A glutamine on a helix, with a tyrosine next to it, marks the centre of this site on a single-stranded DNA-binding protein from Bacillales. The binder is a nanobody, followed here through a ranked series of variants. All structures and outcomes are computed predictions, and none is measured in an experiment.

Target sequence: MQNLMFVGRLTKEPNLTYSNGIAKCTFPVAVESRVGSQKRIDYLPVVLWRQAAENAAQYLVKGQRVGINGRIKTGSYEINGGPKVPSFEVEALDVQYYDAPKRN

Starting nanobody: QVQLQESGGGLVQAGGSLRLSCTTSGFTFSDYMGSWFRQAPGEEREFVGRIFPDGGSTRYADSVKGRFTISRDNAKNTFYLQMNSLKTEDTAVYYCAALDIGSFSTYWGQGTQVTVSS

In silico complex, binder last:
């Protein structure tokens, strides 16, 4: 069992694509934390699926603050004949939208 | 019961203009974002643009910037898509969507066909 929770800001506009009618939305989230006296910023690649993906793509913009509750999904990639490099995504199970647009 | 109904689709020549309407009912209109999506034959659905409840915050896909304008009329519970300088690649079924900012639920219309001829 795994669970990951964090608050951060989008560093890019959300990217929405469809494949076989299934929506996928991706965006990197910058998460600030402290390690001793130093600030650290980690960039977490977030993935949303289906209706959550469509909602996020409509609502979010670069710089907007979100809360993510999700899980890590691992993978790998290769760079031009090099060895496989481990990678991961955060598959969001729940998204909290901060800085919501105001009503008229 | 939430309902969205698109209208205003049809056939238009390249370079022409068309205005789509999305009439809504069954929810408090001022609490909803409006969005337009489109899907051409054999293609995946594509985001076109969206408008926030305040009416002033809009965002558009790069392919339509400067040509399409989204607006809303809260008195008529209606979203609009004004399409100018139409191109043949704008041919698609256009879908209206409304996003409830409180529950983050999206509701979809049935779609209206837009055909741009050369």

Numbering runs sequentially along each chain, not by an antibody scheme. The target's central glutamine, Gln58, meets the nanobody's Met33, Ser35, Phe37 and Arg50, while its neighbour Tyr59 lies against CDR1 and CDR3. CDR2 reaches the target's tail, Pro101 to Asn104, and the framework covers a target strand around Tyr18.

## Trial 1: Phe52 and Pro53

CDR2 takes leucine in place of Phe52 and alanine in place of Pro53. The phenylalanine rests on target Pro101, and the proline grazes target Arg103 and Asn104. The pair ranks better than the start and is carried forward. Leu52 only brushes target Tyr59, and Ala53 target Lys102 and Asn104. Binder Leu99 gains contact with target Gln58, while binder Phe104 leaves Tyr59. Less bulk may help the loop settle, though neither swap can be credited alone.

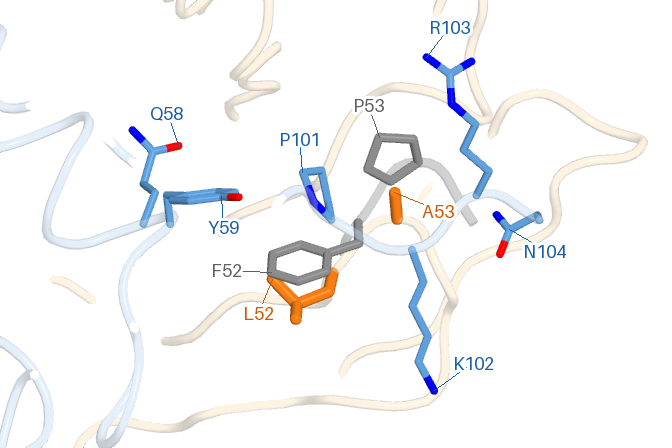
Leucine in place of Phe52 and alanine in place of Pro53, with old side chains gray, new ones orange, and target residues including Tyr59 and Pro101 blue. Only one of the repeated predictions is pictured each time, with dashes for its possible hydrogen bonds; a bond that most other predictions lack is treated as absent in the text.

## Trial 2: Leu99

Histidine in place of Leu99 changes a CDR3 residue lying against target Asn55 and Gln58. This ranks far worse than the best design so far. No reliable binding pose is predicted, perhaps because a rigid, polar ring fits poorly against the helix.

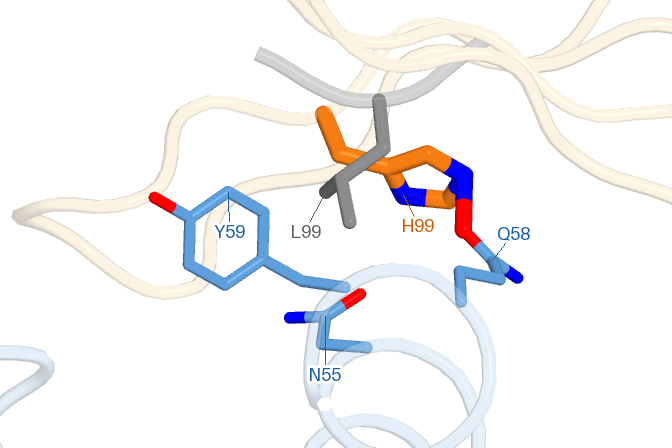
Histidine in place of Leu99, with target Asn55, Gln58 and Tyr59.

## Trial 3: Leu99

Tyrosine in place of Leu99 alters the same contact with target Asn55 and Gln58. The variant ranks far worse, and its placement is uncertain. Taken with histidine, this suggests that the space suits a compact aliphatic side chain better than a ring.

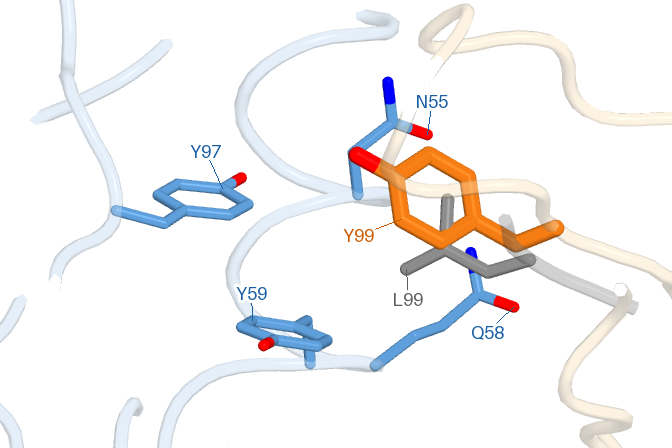
Tyrosine in place of Leu99, with target Asn55, Gln58, Tyr59 and Tyr97.

## Trial 4: Asp31

In CDR1, glutamate in place of Asp31 lengthens a side chain that has no lasting contact with the target. The ranking hardly moves, so aspartate stays. Glutamate finds no steady partner either, and it carries the same charge, which probably explains the indifference.

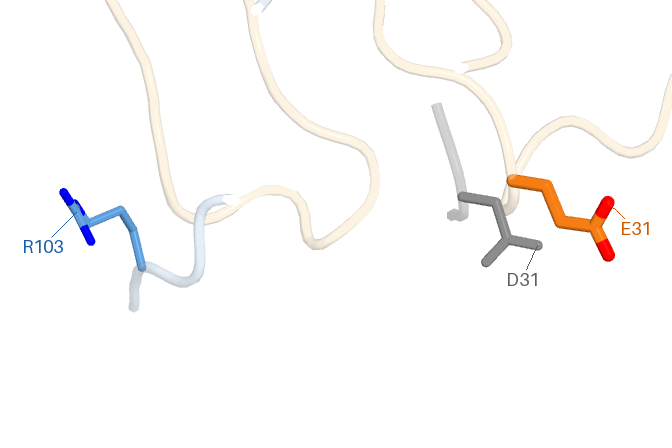
Glutamate in place of Asp31, with target Arg103.

## Trial 5: Ile101

Leucine in place of Ile101 reshapes a CDR3 side chain that leans on target Tyr59 and Tyr97. It ranks better and is kept. Leu101 touches only Tyr59, but the binder's Leu52 now meets target Pro101, its Phe104 returns to Tyr59, and its Thr106 hydrogen-bonds to target Gln58. Binder Arg59 loses contact with target Pro14. Moving the side chain's branch outward may let the surrounding residues seat more closely.

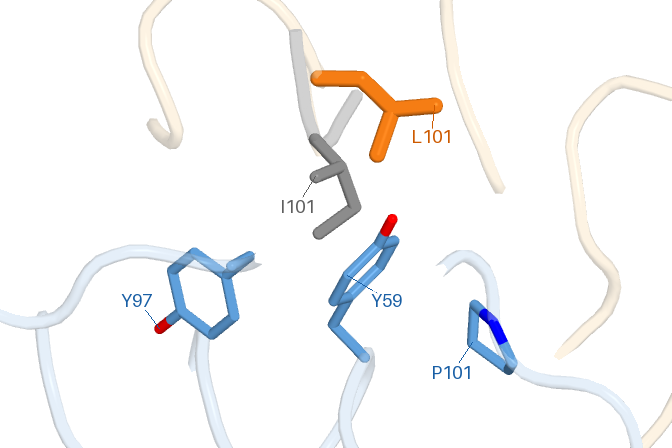
Leucine in place of Ile101, with target Tyr59, Tyr97 and Pro101.

## Trial 6: Arg59

Glycine in place of Arg59 removes a CDR2 side chain that hydrogen-bonds to the target backbone at Ala57, Gln58 and Leu60. The result ranks far worse, with no convincing complex. Carbonyl oxygens at the end of a helix often lack partners, and arginine probably anchors the nanobody by donating hydrogen bonds to them.

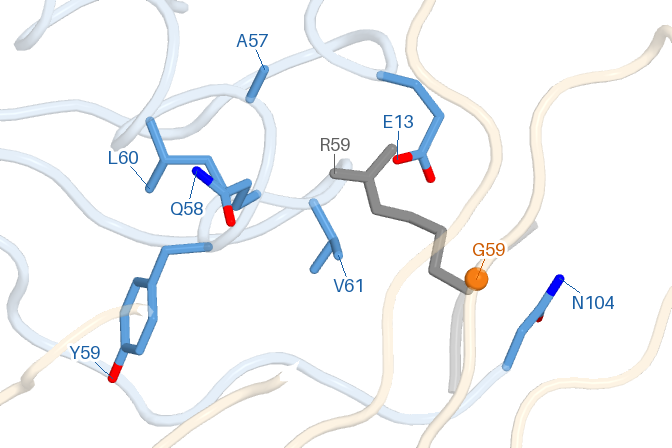
Glycine in place of Arg59, with target Glu13, Ala57, Gln58 and Leu60.

## Trial 7: Ser105

CDR3 receives valine in place of Ser105, which just skims target Asn55. This ranks better and becomes the best design so far. Valine makes no consistent contact with the target, so the contacts do not explain the gain.

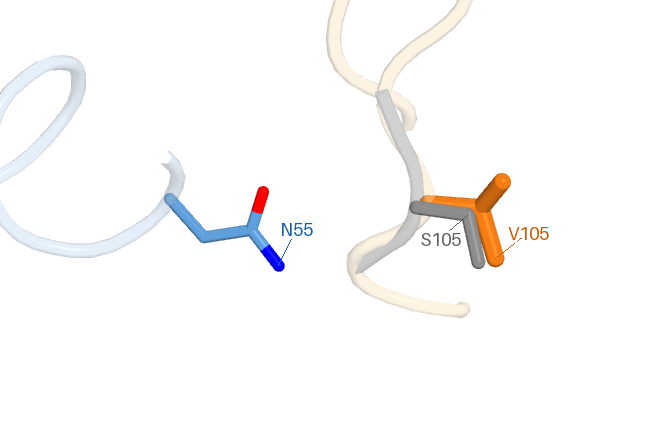
Valine in place of Ser105, with target Asn55.

## Trial 8: Leu52 and Phe104

Methionine in place of Leu52 comes with tryptophan in place of Phe104. The leucine touches target Pro101; the phenylalanine lies against target Tyr59 and Tyr97, its backbone hydrogen-bonded to target Asn55. Together they rank better, and both are retained.

The old contacts persist, while Met52 adds Tyr59 and Trp104 adds packing against Asn55. Elsewhere, binder Arg50 bonds to the Tyr59 backbone, binder Gly56 pairs backbone to backbone with target Asn104, and binder Arg59 meets target Val61. Either methionine's reach or tryptophan's broader ring could be responsible.

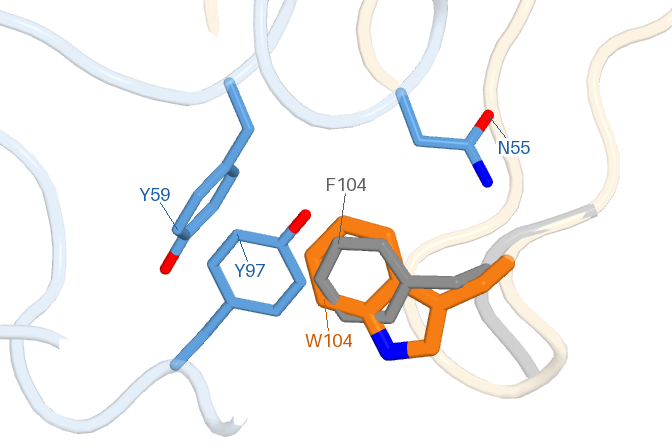
Tryptophan in place of Phe104, with target Asn55, Tyr59 and Tyr97.

## Trial 9: Met33

Leucine in place of Met33 changes the CDR1 residue covering target Gln58 and Tyr59. The design ranks better, and leucine goes forward. Its partners are unchanged, so the cause is unclear, though a less flexible side chain may fill the same space more snugly.

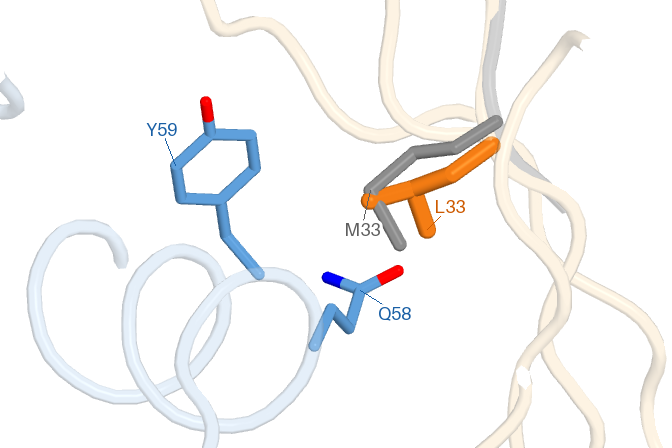
Leucine in place of Met33, with target Gln58 and Tyr59.

## Trial 10: Arg59

Aspartate in place of Arg59 reverses a charge. In the best design so far, this arginine forms a salt bridge with target Glu13, touches target Pro14 and Val61, and bonds to the target backbone at Ala57 and Leu60. The swap ranks far worse. Aspartate sits close to the similarly negative Glu13, and binder Thr58 loses its backbone hydrogen bond to target Asn104. Repulsion likely compounds the loss of arginine's bonds.

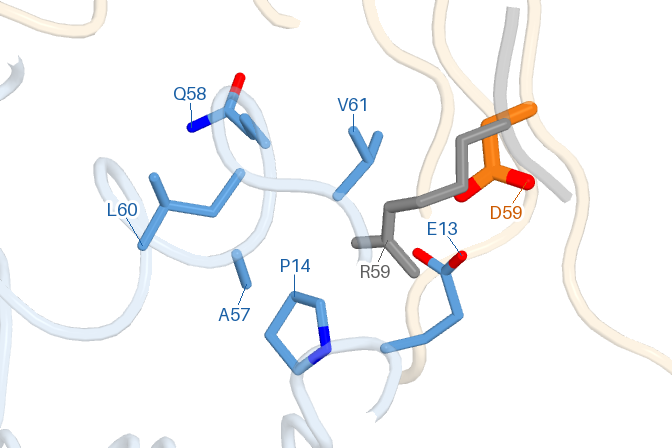
Aspartate in place of Arg59, with target Glu13, Pro14, Ala57 and Leu60.

## Trial 11: Trp104

Phenylalanine in place of Trp104 restores the earlier ring at the contact with target Asn55, Tyr59 and Tyr97. The two designs rank about level, and tryptophan stays. Phenylalanine keeps all these contacts, including the backbone hydrogen bond. The extra ring area seems unnecessary, which points to Met52 as the likelier source of the gain in trial 8.

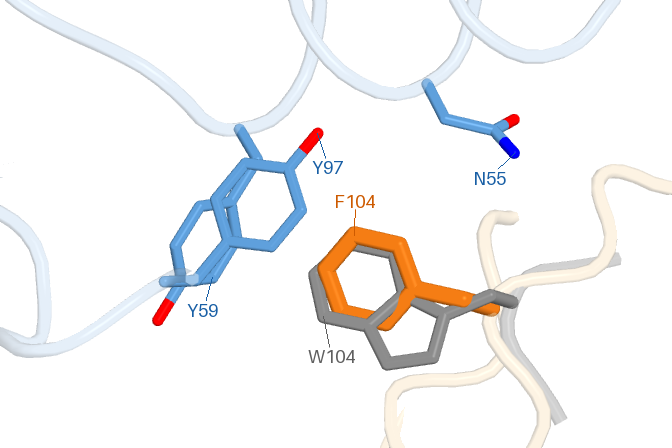
Phenylalanine in place of Trp104, with target Asn55, Tyr59 and Tyr97.

## Trial 12: Arg50 and Met52

CDR2 takes leucine in place of Arg50 and phenylalanine in place of Met52. The arginine bonds to the backbone of target Gln58 and Tyr59, and the methionine spans target Tyr59 and Pro101. This combination ranks far worse and has no dependable pose. Leucine's side chain cannot donate hydrogen bonds, a plausible cause, but the ring may contribute too.

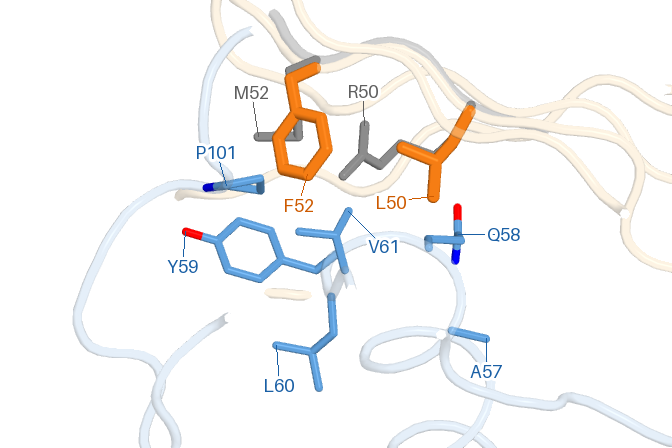
Leucine in place of Arg50 and phenylalanine in place of Met52, laid onto the earlier design's pose, with target Gln58, Tyr59 and Pro101.

## Trial 13: Thr58 and Val105

Lysine in place of Thr58 is paired with serine in place of Val105. The CDR2 threonine bonds through its backbone to target Asn104, while the valine has no regular partner. The ranking is essentially unchanged, and neither swap is adopted. Lysine keeps the backbone bond, and serine makes no steady contact. Unless the swaps offset each other, valine's earlier advantage matters little here.

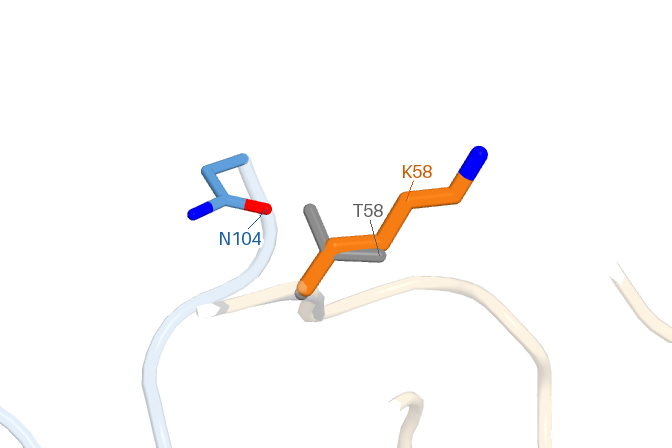
Lysine in place of Thr58, with target Asn104.

## Trial 14: Met52 and Trp104

Tryptophan in place of Met52 accompanies glutamine in place of Trp104. Both old residues touch target Tyr59, with methionine also on target Pro101 and tryptophan on target Asn55 and Tyr97. The variant ranks far worse and cannot be placed with confidence. Crowding at position 52, lost aromatic packing at 104, or both could be the cause.

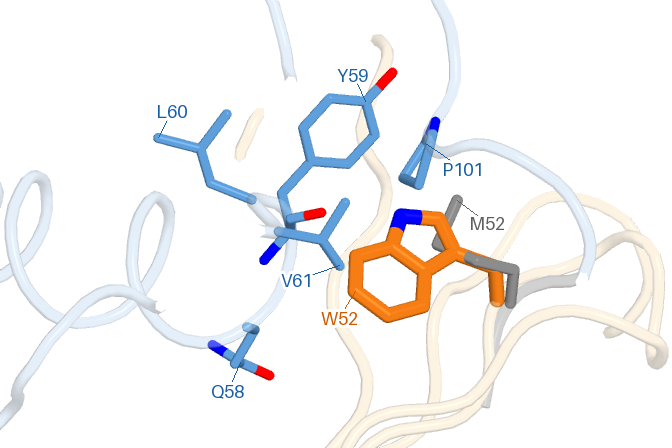
Tryptophan in place of Met52, laid onto the earlier design's pose, with target Tyr59 and Pro101.

## Trial 15: Arg50 and Leu99

The swaps are glutamine in place of Arg50 and isoleucine in place of Leu99. Arginine holds the backbone of target Gln58 and Tyr59, and leucine sits against target Asn55 and Gln58. The pair ranks far worse, leaving the pose unresolved. Glutamine may be too short to reach the backbone, and isoleucine's branch may fit badly; the trial cannot separate these effects.

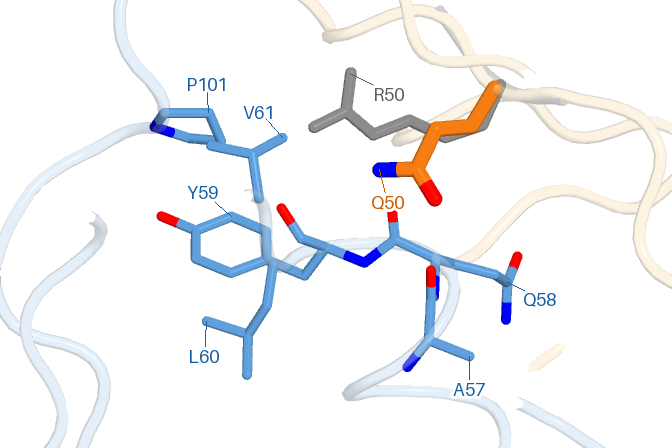
Glutamine in place of Arg50, laid onto the earlier design's pose, with target Gln58 and Tyr59.

## Trial 16: Thr58 and Thr106

Lysine in place of Thr58 returns, now with asparagine in place of Thr106. The first threonine's backbone bonds to target Asn104, and the second, in CDR3, hydrogen-bonds to target Asn55 and Gln58. This ranks about the same, so both threonines remain. Lysine preserves the backbone bond, while asparagine holds only Gln58, suggesting that this position's bond to Asn55 is dispensable.

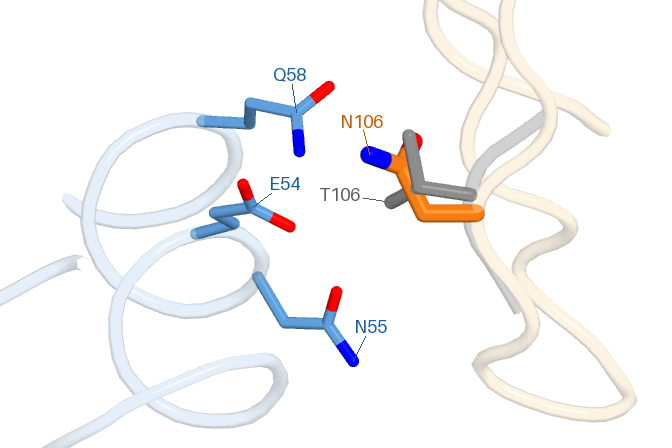
Asparagine in place of Thr106, with target Glu54, Asn55 and Gln58.

## Trial 17: Met52

Phenylalanine in place of Met52 now appears alone, at the contact with target Tyr59 and Pro101. It ranks worse. The ring touches the same partners, so the difference may lie in how well flexible methionine adapts to them. The drop is milder than in trial 12, implying that losing Arg50 adds to the damage there.

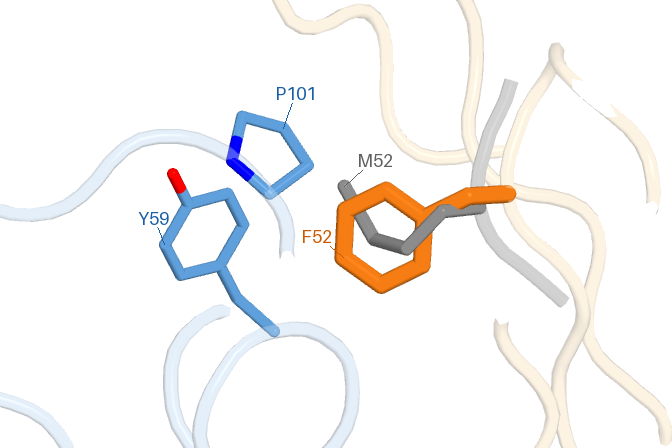
Phenylalanine in place of Met52, with target Tyr59 and Pro101.

## Trial 18: Arg50

Aspartate in place of Arg50 replaces the side chain that lies along target Gln58 and bonds to its backbone and that of target Tyr59. The design ranks far worse, and no trustworthy pose emerges. As with leucine and glutamine, the likely problem is the absence of a long, positive donor for the backbone carbonyls.

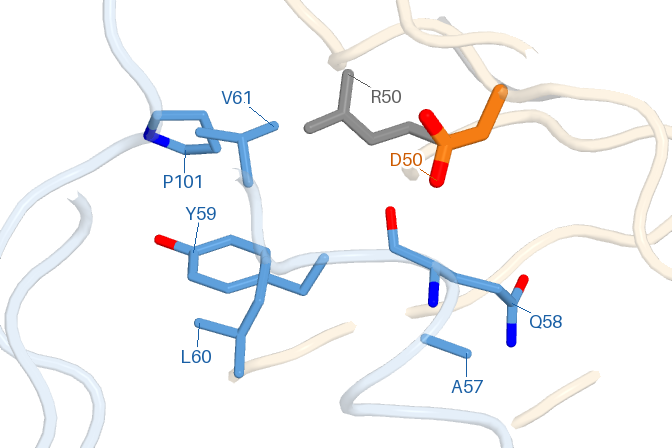
Aspartate in place of Arg50, laid onto the earlier design's pose, with target Gln58 and Tyr59.

## What this target wants

The best design overall is the one from trial 9, which ranks far better than the start and has a confidently predicted interface. It differs from the start by carrying Leu33, Met52, Ala53, Leu101, Trp104 and Val105.

Final nanobody: QVQLQESGGGLVQAGGSLRLSCTTSGFTFSDYLGSWFRQAPGEEREFVGRIMADGGSTRYADSVKGRFTISRDNAKNTFYLQMNSLKTEDTAVYYCAALDLGSWVTYWGQGTQVTVSS

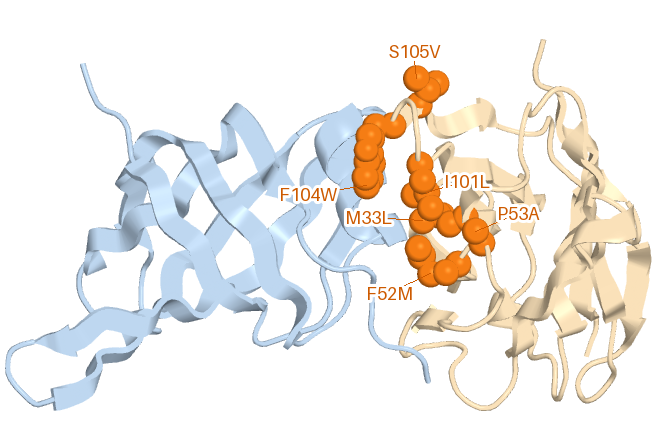
The whole final complex, with the target pale blue, the binder pale orange, and side chains that differ from the start as orange spheres.

The predictions favor arginines at binder positions 50 and 59, which hydrogen-bond to the target backbone where the helix ends, with Arg59 also pairing with target Glu13. Around target Gln58 and Tyr59 they favor nonaromatic, hydrophobic side chains: leucine at binder positions 33, 99 and 101, and methionine at 52. Either phenylalanine or tryptophan serves at binder position 104, against target Tyr59 and Tyr97. Binder positions 31, 58 and 106 appear tolerant of the swaps tried, and the case for valine at 105 is mixed. For the best predicted binding, avoid rings at 52 and 99, and avoid removing either arginine or reversing its charge.